# Designing a minibinder against a MoaD/ThiS family protein

The target is a MoaD/ThiS family protein from Symbiobacterium.

Target sequence: MVTVRLFGTLRLDARQRQVAVDASTVAEALQKTAAALGLPDAGPLQAATVYVNGERAGMRTRLRDGDELYLLSPAAGG

Starting binder sequence: SLSVEERRRILLEDLKELLSKAKSEEDRKEIKERFLEHFKEVMRKGGMSPKAANKSGGMSAEDMAAILGDVMSDEEVEEFFRRLQ

Every complex described here is a computed model, and every binding outcome is a prediction drawn from such models rather than a measurement.

## Candidate 1: R7->D and D27->E

In the starting binder, the first parent sequence, R7 on helix 1 rests against target L12, and D27 on helix 2 against target Y51. The candidate comes out about level in the prediction, so the parent sequence stays.

D7 still touches target L12, suggesting that this contact needs no positive charge. The longer E27 adds a hydrogen bond to target Y51, a gain perhaps offset by contacts lost at binder K23 and I31.

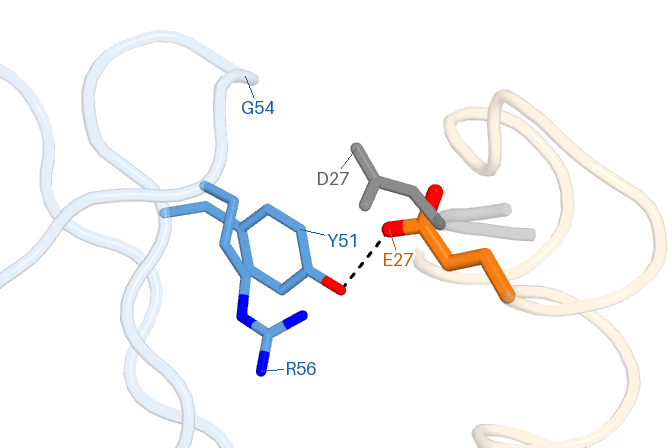
D27->E beside target Y51, G54 and R56, with the old side chain gray, the new one orange and target residues blue. Throughout, dashed lines are the polar contacts of just the one model drawn; a bond that most other predictions lack is treated as absent in the text.

## Candidate 2: R7->K and L11->Y

Binder R7 and L11 share target L12, and L11 also lies against target G8. The prediction puts this pair behind the parent sequence.

K7 keeps its contact, while Y11 meets target G8 but leaves L12. A rigid aromatic ring may fit here less well than leucine, although the edits are not tested separately.

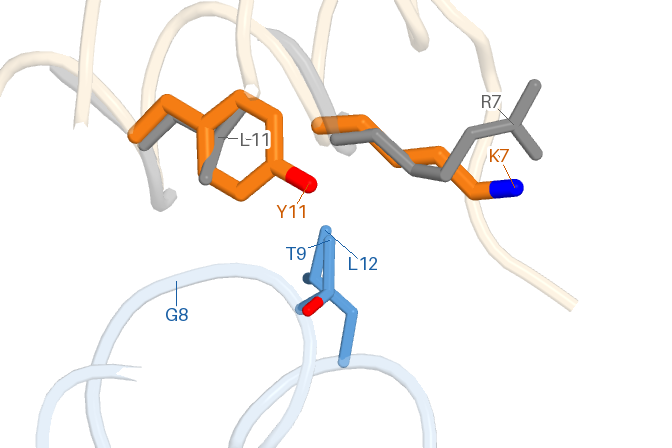
L11->Y and R7->K near target G8, T9 and L12.

## Candidate 3: R7->K and H38->N

Binder R7 touches target L12, while H38 on helix 2 sits against target T9 and S73. The candidate comes out ahead in the prediction, and both edits enter the parent sequence.

K7 preserves the old contact. N38 forms hydrogen bonds with target S73 and the backbone of T9. Its compact amide plausibly suits these polar groups better than the histidine ring, though a contribution from K7 cannot be excluded.

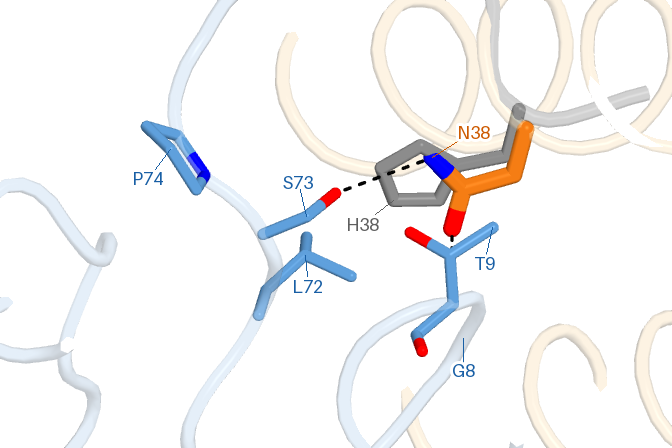
H38->N among target G8, T9, L72, S73 and P74.

## Candidate 4: E30->S and E37->D

On helix 2, E30 forms a salt bridge with target R56 and a hydrogen bond with target Y51, while E37 bonds to the target backbone at A76. Shortening both leaves the candidate behind in the prediction.

D37 keeps the backbone bond, but S30 has no lasting contact, and binder I31 leaves target Y51. Serine's lack of reach and charge is a likely cost.

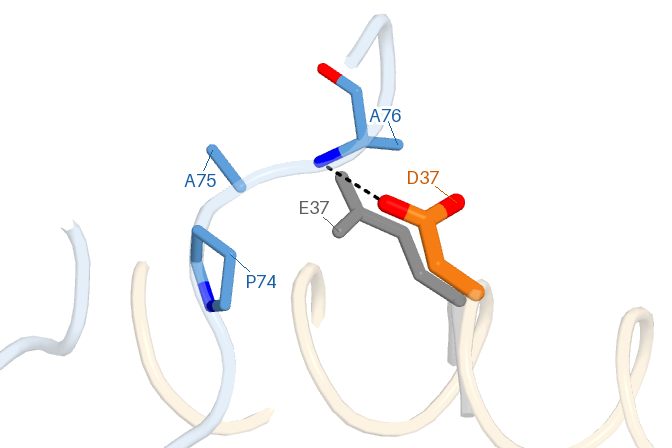
E37->D beside target P74, A75 and A76.

## Candidate 5: L18->T and D27->H

Binder L18, on helix 1, covers a hydrophobic patch of target F7, Y70 and L72, and D27 touches target Y51. This candidate falls far behind in the prediction.

The binder cannot be placed reliably, so its new contacts are unknown. A smaller, more polar threonine would be expected to cover the patch poorly, but H27 may share the blame.

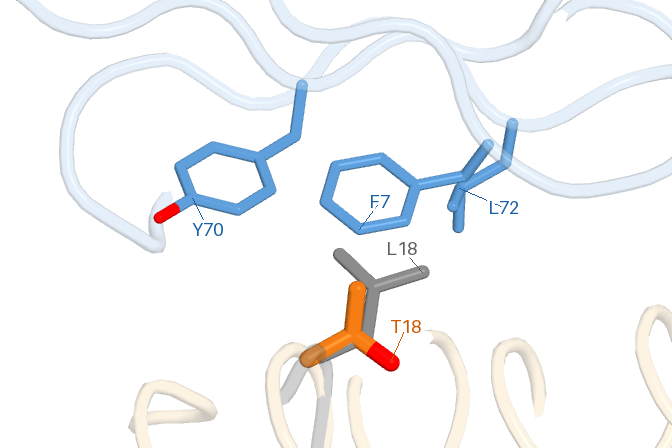
L18->T with target F7, Y70 and L72.

## Candidate 6: D14->T and I31->L

D14 on helix 1 touches target F7, bonds to the target backbone at G8 and forms a salt bridge with target R11. I31 on helix 2 leans on target Y51. In the prediction, the pair finishes far behind.

No dependable binding arrangement emerges. Threonine cannot supply the salt bridge, which may explain the loss, although the altered branching at position 31 could also matter.

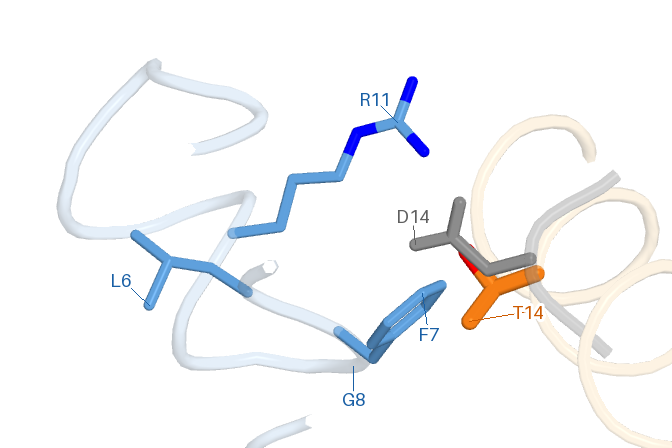
D14->T with target L6, F7, G8 and R11.

## Candidate 7: D14->N and R34->Q

Binder D14 pairs with target R11. R34 on helix 2 runs along target L72 through A75, with hydrogen bonds to target T49 and the S73 backbone. With amides at both positions, the candidate comes out behind in the prediction.

N14 holds target F7 and G8 but loses R11, and Q34 retains only target T49 and L72. The amides apparently preserve some hydrogen bonding without replacing the original charge or reach.

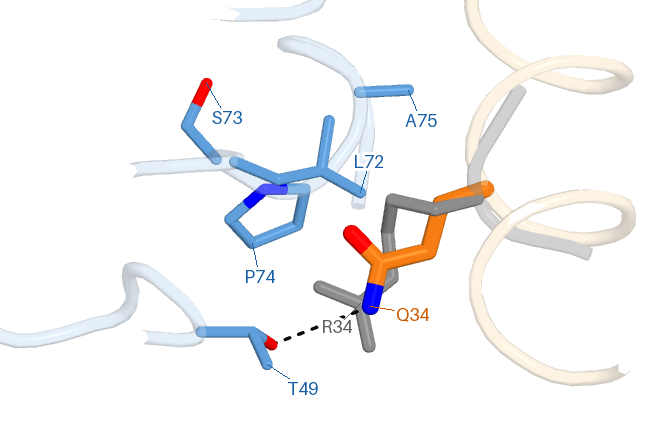
R34->Q beside target T49 and L72 through A75.

## Candidate 8: A22->L and V42->A

A22, in the binder's loop, grazes target G54, and V42 on helix 2 only brushes target T9 and L12. The prediction places the candidate far behind.

L22 now reaches target Y51 and G54, and binder D14 and K23 gain polar contacts. However, the hydrogen bonds from D14 to target G8 and from E30 to target Y51 disappear. Added bulk in the loop may shift the binder, or A42 may support its fold less well.

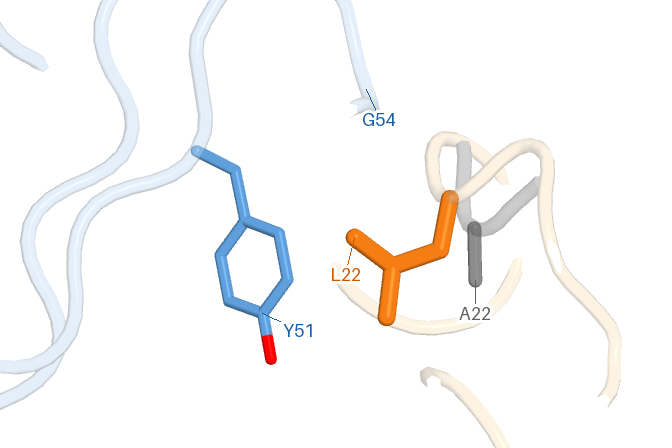
A22->L next to target Y51 and G54.

## Candidate 9: D14->K and N38->D

Binder D14 engages target F7, G8 and R11, while N38 links target T9 and S73. These changes of charge come out far behind in the prediction.

The modelled complex is too uncertain to interpret. Lysine would probably be repelled by target R11, and aspartate lacks the hydrogen-bond donor of asparagine, so either edit could contribute.

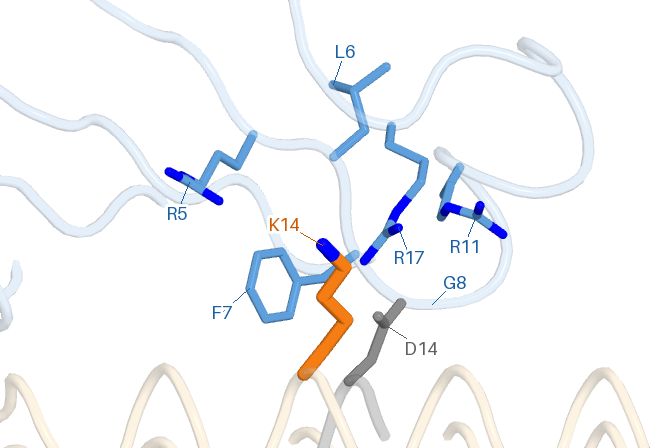
D14->K with target R5, F7, G8, R11 and R17.

## Candidate 10: L11->M and R34->K

Binder L11 contacts target G8 and L12, and R34 spans target T49 and L72 through A75. The candidate trails the parent sequence in the prediction.

M11 keeps the leucine's partners, whereas K34 touches only target L72. Positive charge alone seems unable to reproduce the contacts of arginine's broad guanidinium group.

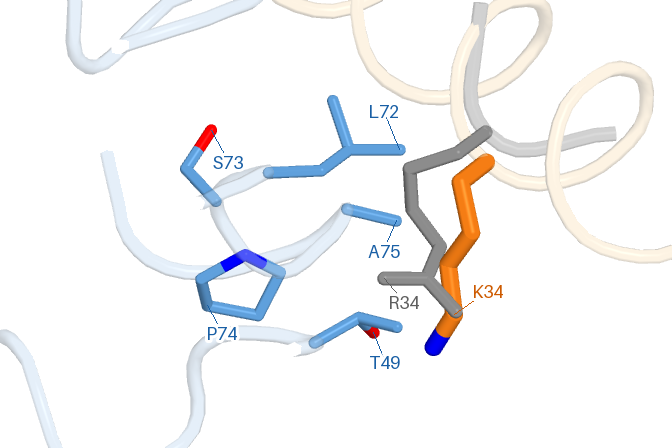
R34->K near target T49 and L72 through A75.

## Candidate 11: L11->M and L18->V

Both leucines lie on helix 1, L11 against target G8 and L12, and L18 against target F7, Y70 and L72. Replacing them puts the candidate far behind in the prediction.

M11 loses target G8, while V18 keeps the same partners, so the contacts hardly explain the size of the drop. Valine may fill the patch less completely, and it favors helices less than leucine does.

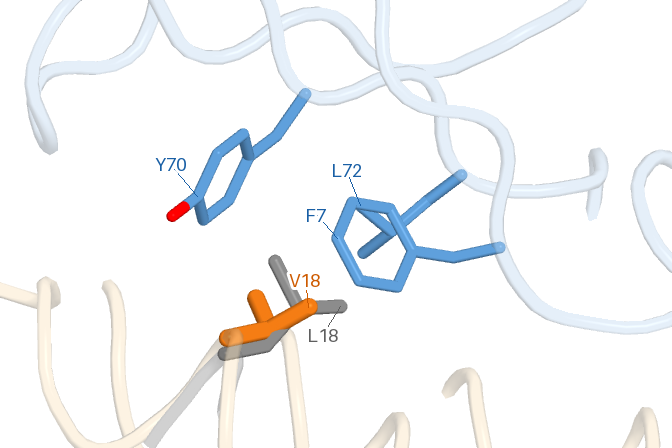
L18->V facing target F7, Y70 and L72.

## Candidate 12: K21->N and R34->F

K21 on helix 1 lies against target Y70, and binder R34 bonds to target T49 and S73. The prediction is essentially unchanged, and neither edit is kept.

N21 scarcely reaches target Y70. F34 gives up the hydrogen bonds but settles against target F7, G8, L72 and S73, while binder E41 gains a bond to the target backbone at G78. These gains may balance the losses, which include the bond from binder D14 to target G8.

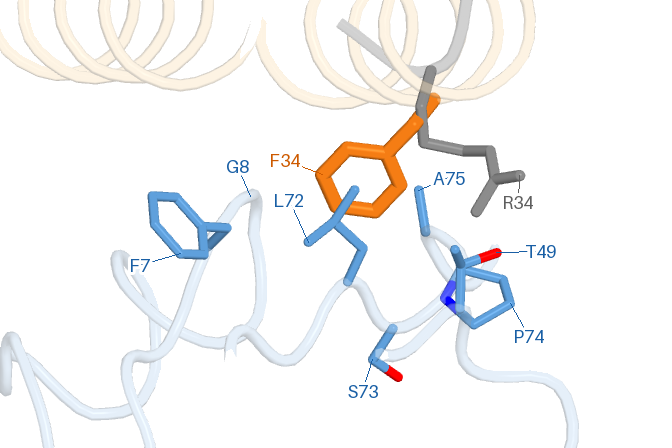
R34->F among target F7, G8, T49 and L72 through A75.

## Candidate 13: E17->D and R34->S

E17 on helix 1 touches target F7 and forms salt bridges with target R5 and R17. Binder R34 follows target L72 through A75. The candidate roughly ties in the prediction, leaving the parent sequence in place.

D17 keeps only target F7, while S34 still touches target L72 and bonds to the S73 backbone. Q34 and K34 both missed target S73, so that contact may matter more than size or charge. The lost salt bridges carry no evident net cost.

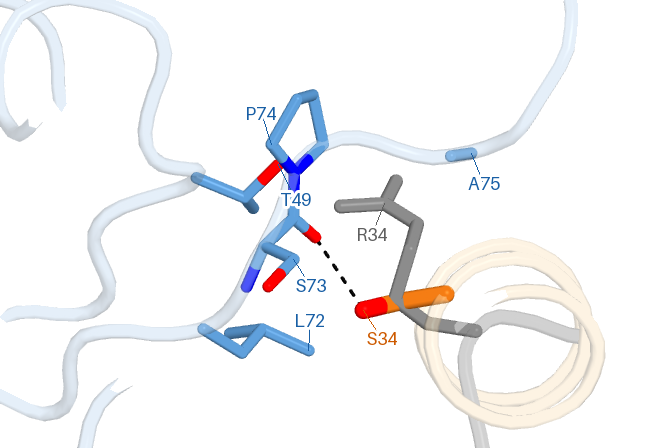
R34->S beside target T49 and L72 through A75.

## Candidate 14: D14->E and L18->I

Binder D14 meets target F7, G8 and R11, and L18 covers target F7, Y70 and L72. The pair comes out behind in the prediction.

E14 retains the aspartate's interactions, I18 exchanges target L72 for Y51, and binder N38 loses its bond to the target backbone at T9. Length and branching therefore seem to matter even when chemical character is preserved.

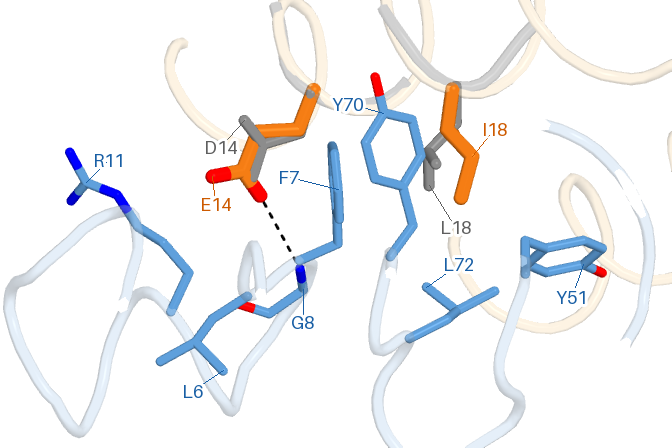
D14->E and L18->I with target F7, G8, R11, Y51, Y70 and L72.

## Candidate 15: E37->Q and V42->F

Binder E37 bonds to the backbone of target A76, while V42 sits at the fringe of target T9 and L12. The prediction leaves this candidate behind.

Q37 touches target A75 in place of that bond, and F42 finds no stable partner. A polar contact lost for unused bulk could account for the result.

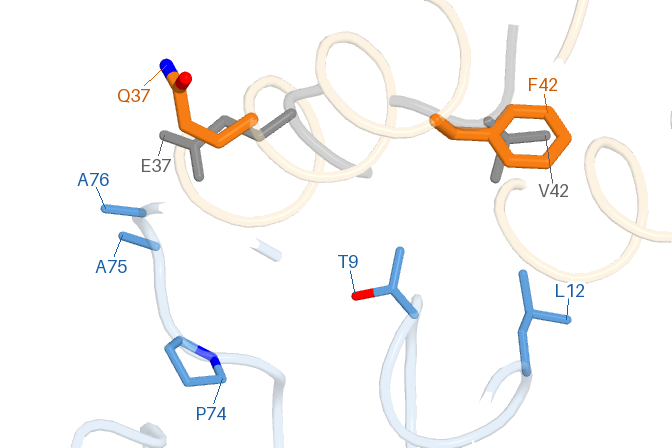
E37->Q and V42->F with target T9, L12, P74, A75 and A76.

## Candidate 16: L11->N and D27->E

Binder L11 rests on target G8 and L12, and D27 on target Y51. The candidate lands far behind in the prediction.

No trustworthy placement of the binder results. Since E27 is tolerated in candidate 1, suspicion falls on N11, which would bring a polar amide to a nonpolar contact.

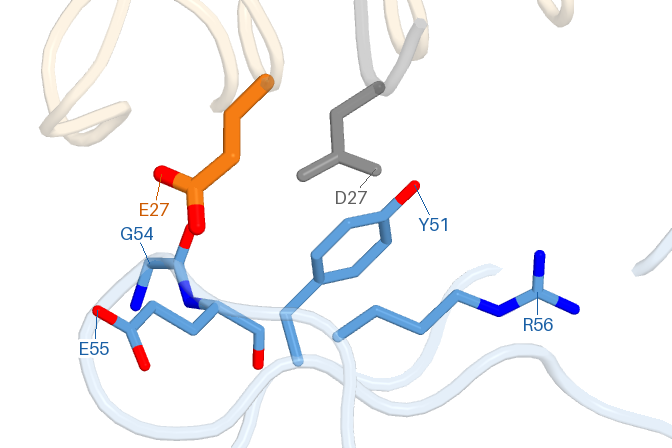
D27->E with target Y51, G54, E55 and R56.

## Candidate 17: K21->F and D27->E

Binder K21 and D27 touch target Y70 and Y51, respectively. Together the edits come out behind in the prediction.

Both tyrosines stay in contact, F21 adds target G54, and E27 bonds to the target backbone at R56. These added contacts do not explain the decline.

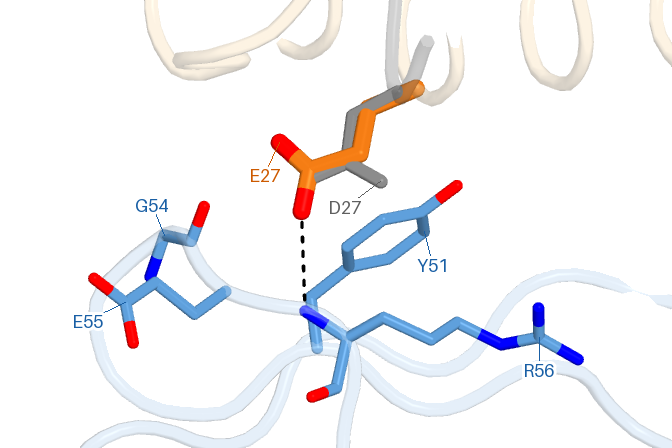
D27->E near target Y51, G54, E55 and R56.

## Candidate 18: E5->R and R8->L

Binder E5 and R8 lie early in helix 1, and neither has a sustained contact with the target. The candidate comes out ahead in the prediction and becomes the parent sequence.

The new residues also stay clear of the target, so contacts offer no explanation. An indirect effect on helix stability or charge distribution is possible, from either edit or both.

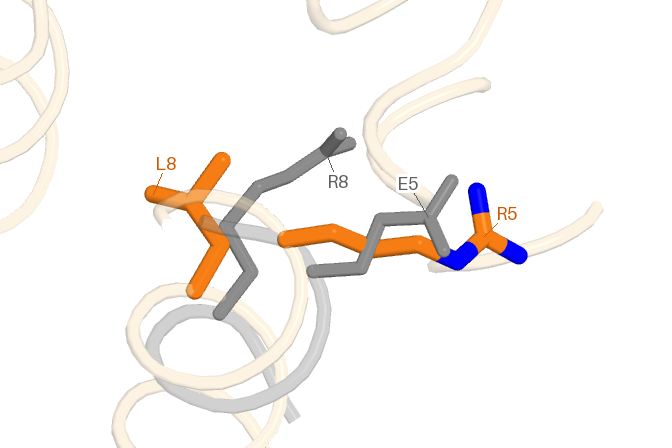
E5->R and R8->L, with no target residue near enough to be drawn.

## Candidate 19: K7->R and N38->L

Binder K7 touches target L12, and N38 forms hydrogen bonds with target T9 and S73. The prediction puts the candidate behind the parent sequence.

R7 keeps target L12, but L38 merely touches target S73, and binder F35 loses target G8. The leucine side chain cannot form hydrogen bonds, which is a likely cost, although position 7 again changes alongside it.

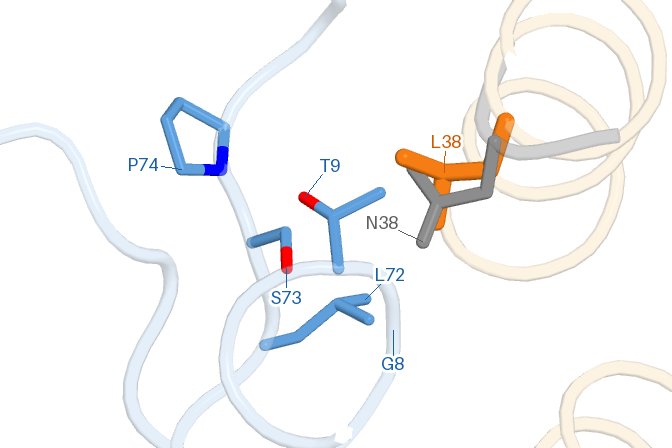
N38->L among target G8, T9, L72, S73 and P74.

## The resulting binder

Candidate 18 is the best design overall. It carries E5->R, R7->K, R8->L and H38->N, comes out far ahead of the starting binder in the prediction, and has a confidently modelled interface.

Final binder sequence: SLSVREKLRILLEDLKELLSKAKSEEDRKEIKERFLENFKEVMRKGGMSPKAANKSGGMSAEDMAAILGDVMSDEEVEEFFRRLQ

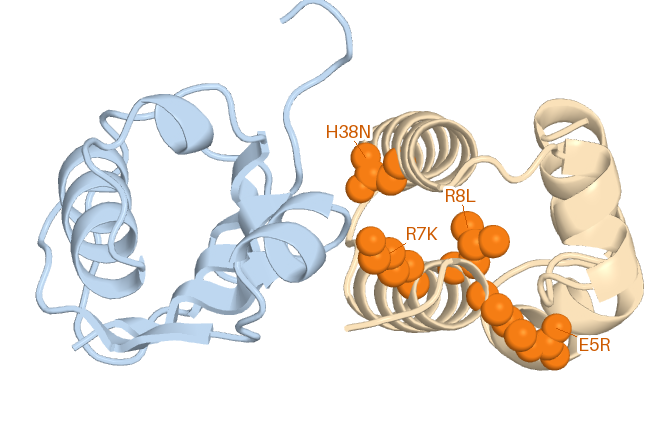
The whole final complex, with the target pale blue, the binder pale orange and side chains that differ from the start as orange spheres.

## What the predictions favor

Because the edits come in pairs, preferences at single positions are inferences. On helix 1, the predictions favor leucine at 11 against target G8 and L12, aspartate at 14 against target G8 and R11, and leucine at 18 on target F7, Y70 and L72. Every candidate that alters one of these falls behind, even with closely related side chains.

On helix 2, they favor asparagine at 38 for hydrogen bonds to target T9 and S73, and glutamates at 30 and 37 to reach target R56 and A76, respectively. Arginine suits position 34, where phenylalanine and serine, which also keep contact with target L72 and S73, appear tolerated. Away from the interface, binder R5 and L8 are favored together.

The predictions argue against polar residues at binder positions 11 and 18, removing or reversing the charge at 14, leucine or aspartate at 38, and a bulkier residue at 22 combined with a smaller one at 42. Extra contacts alone do not improve predicted binding, particularly when they come at the expense of existing hydrogen bonds.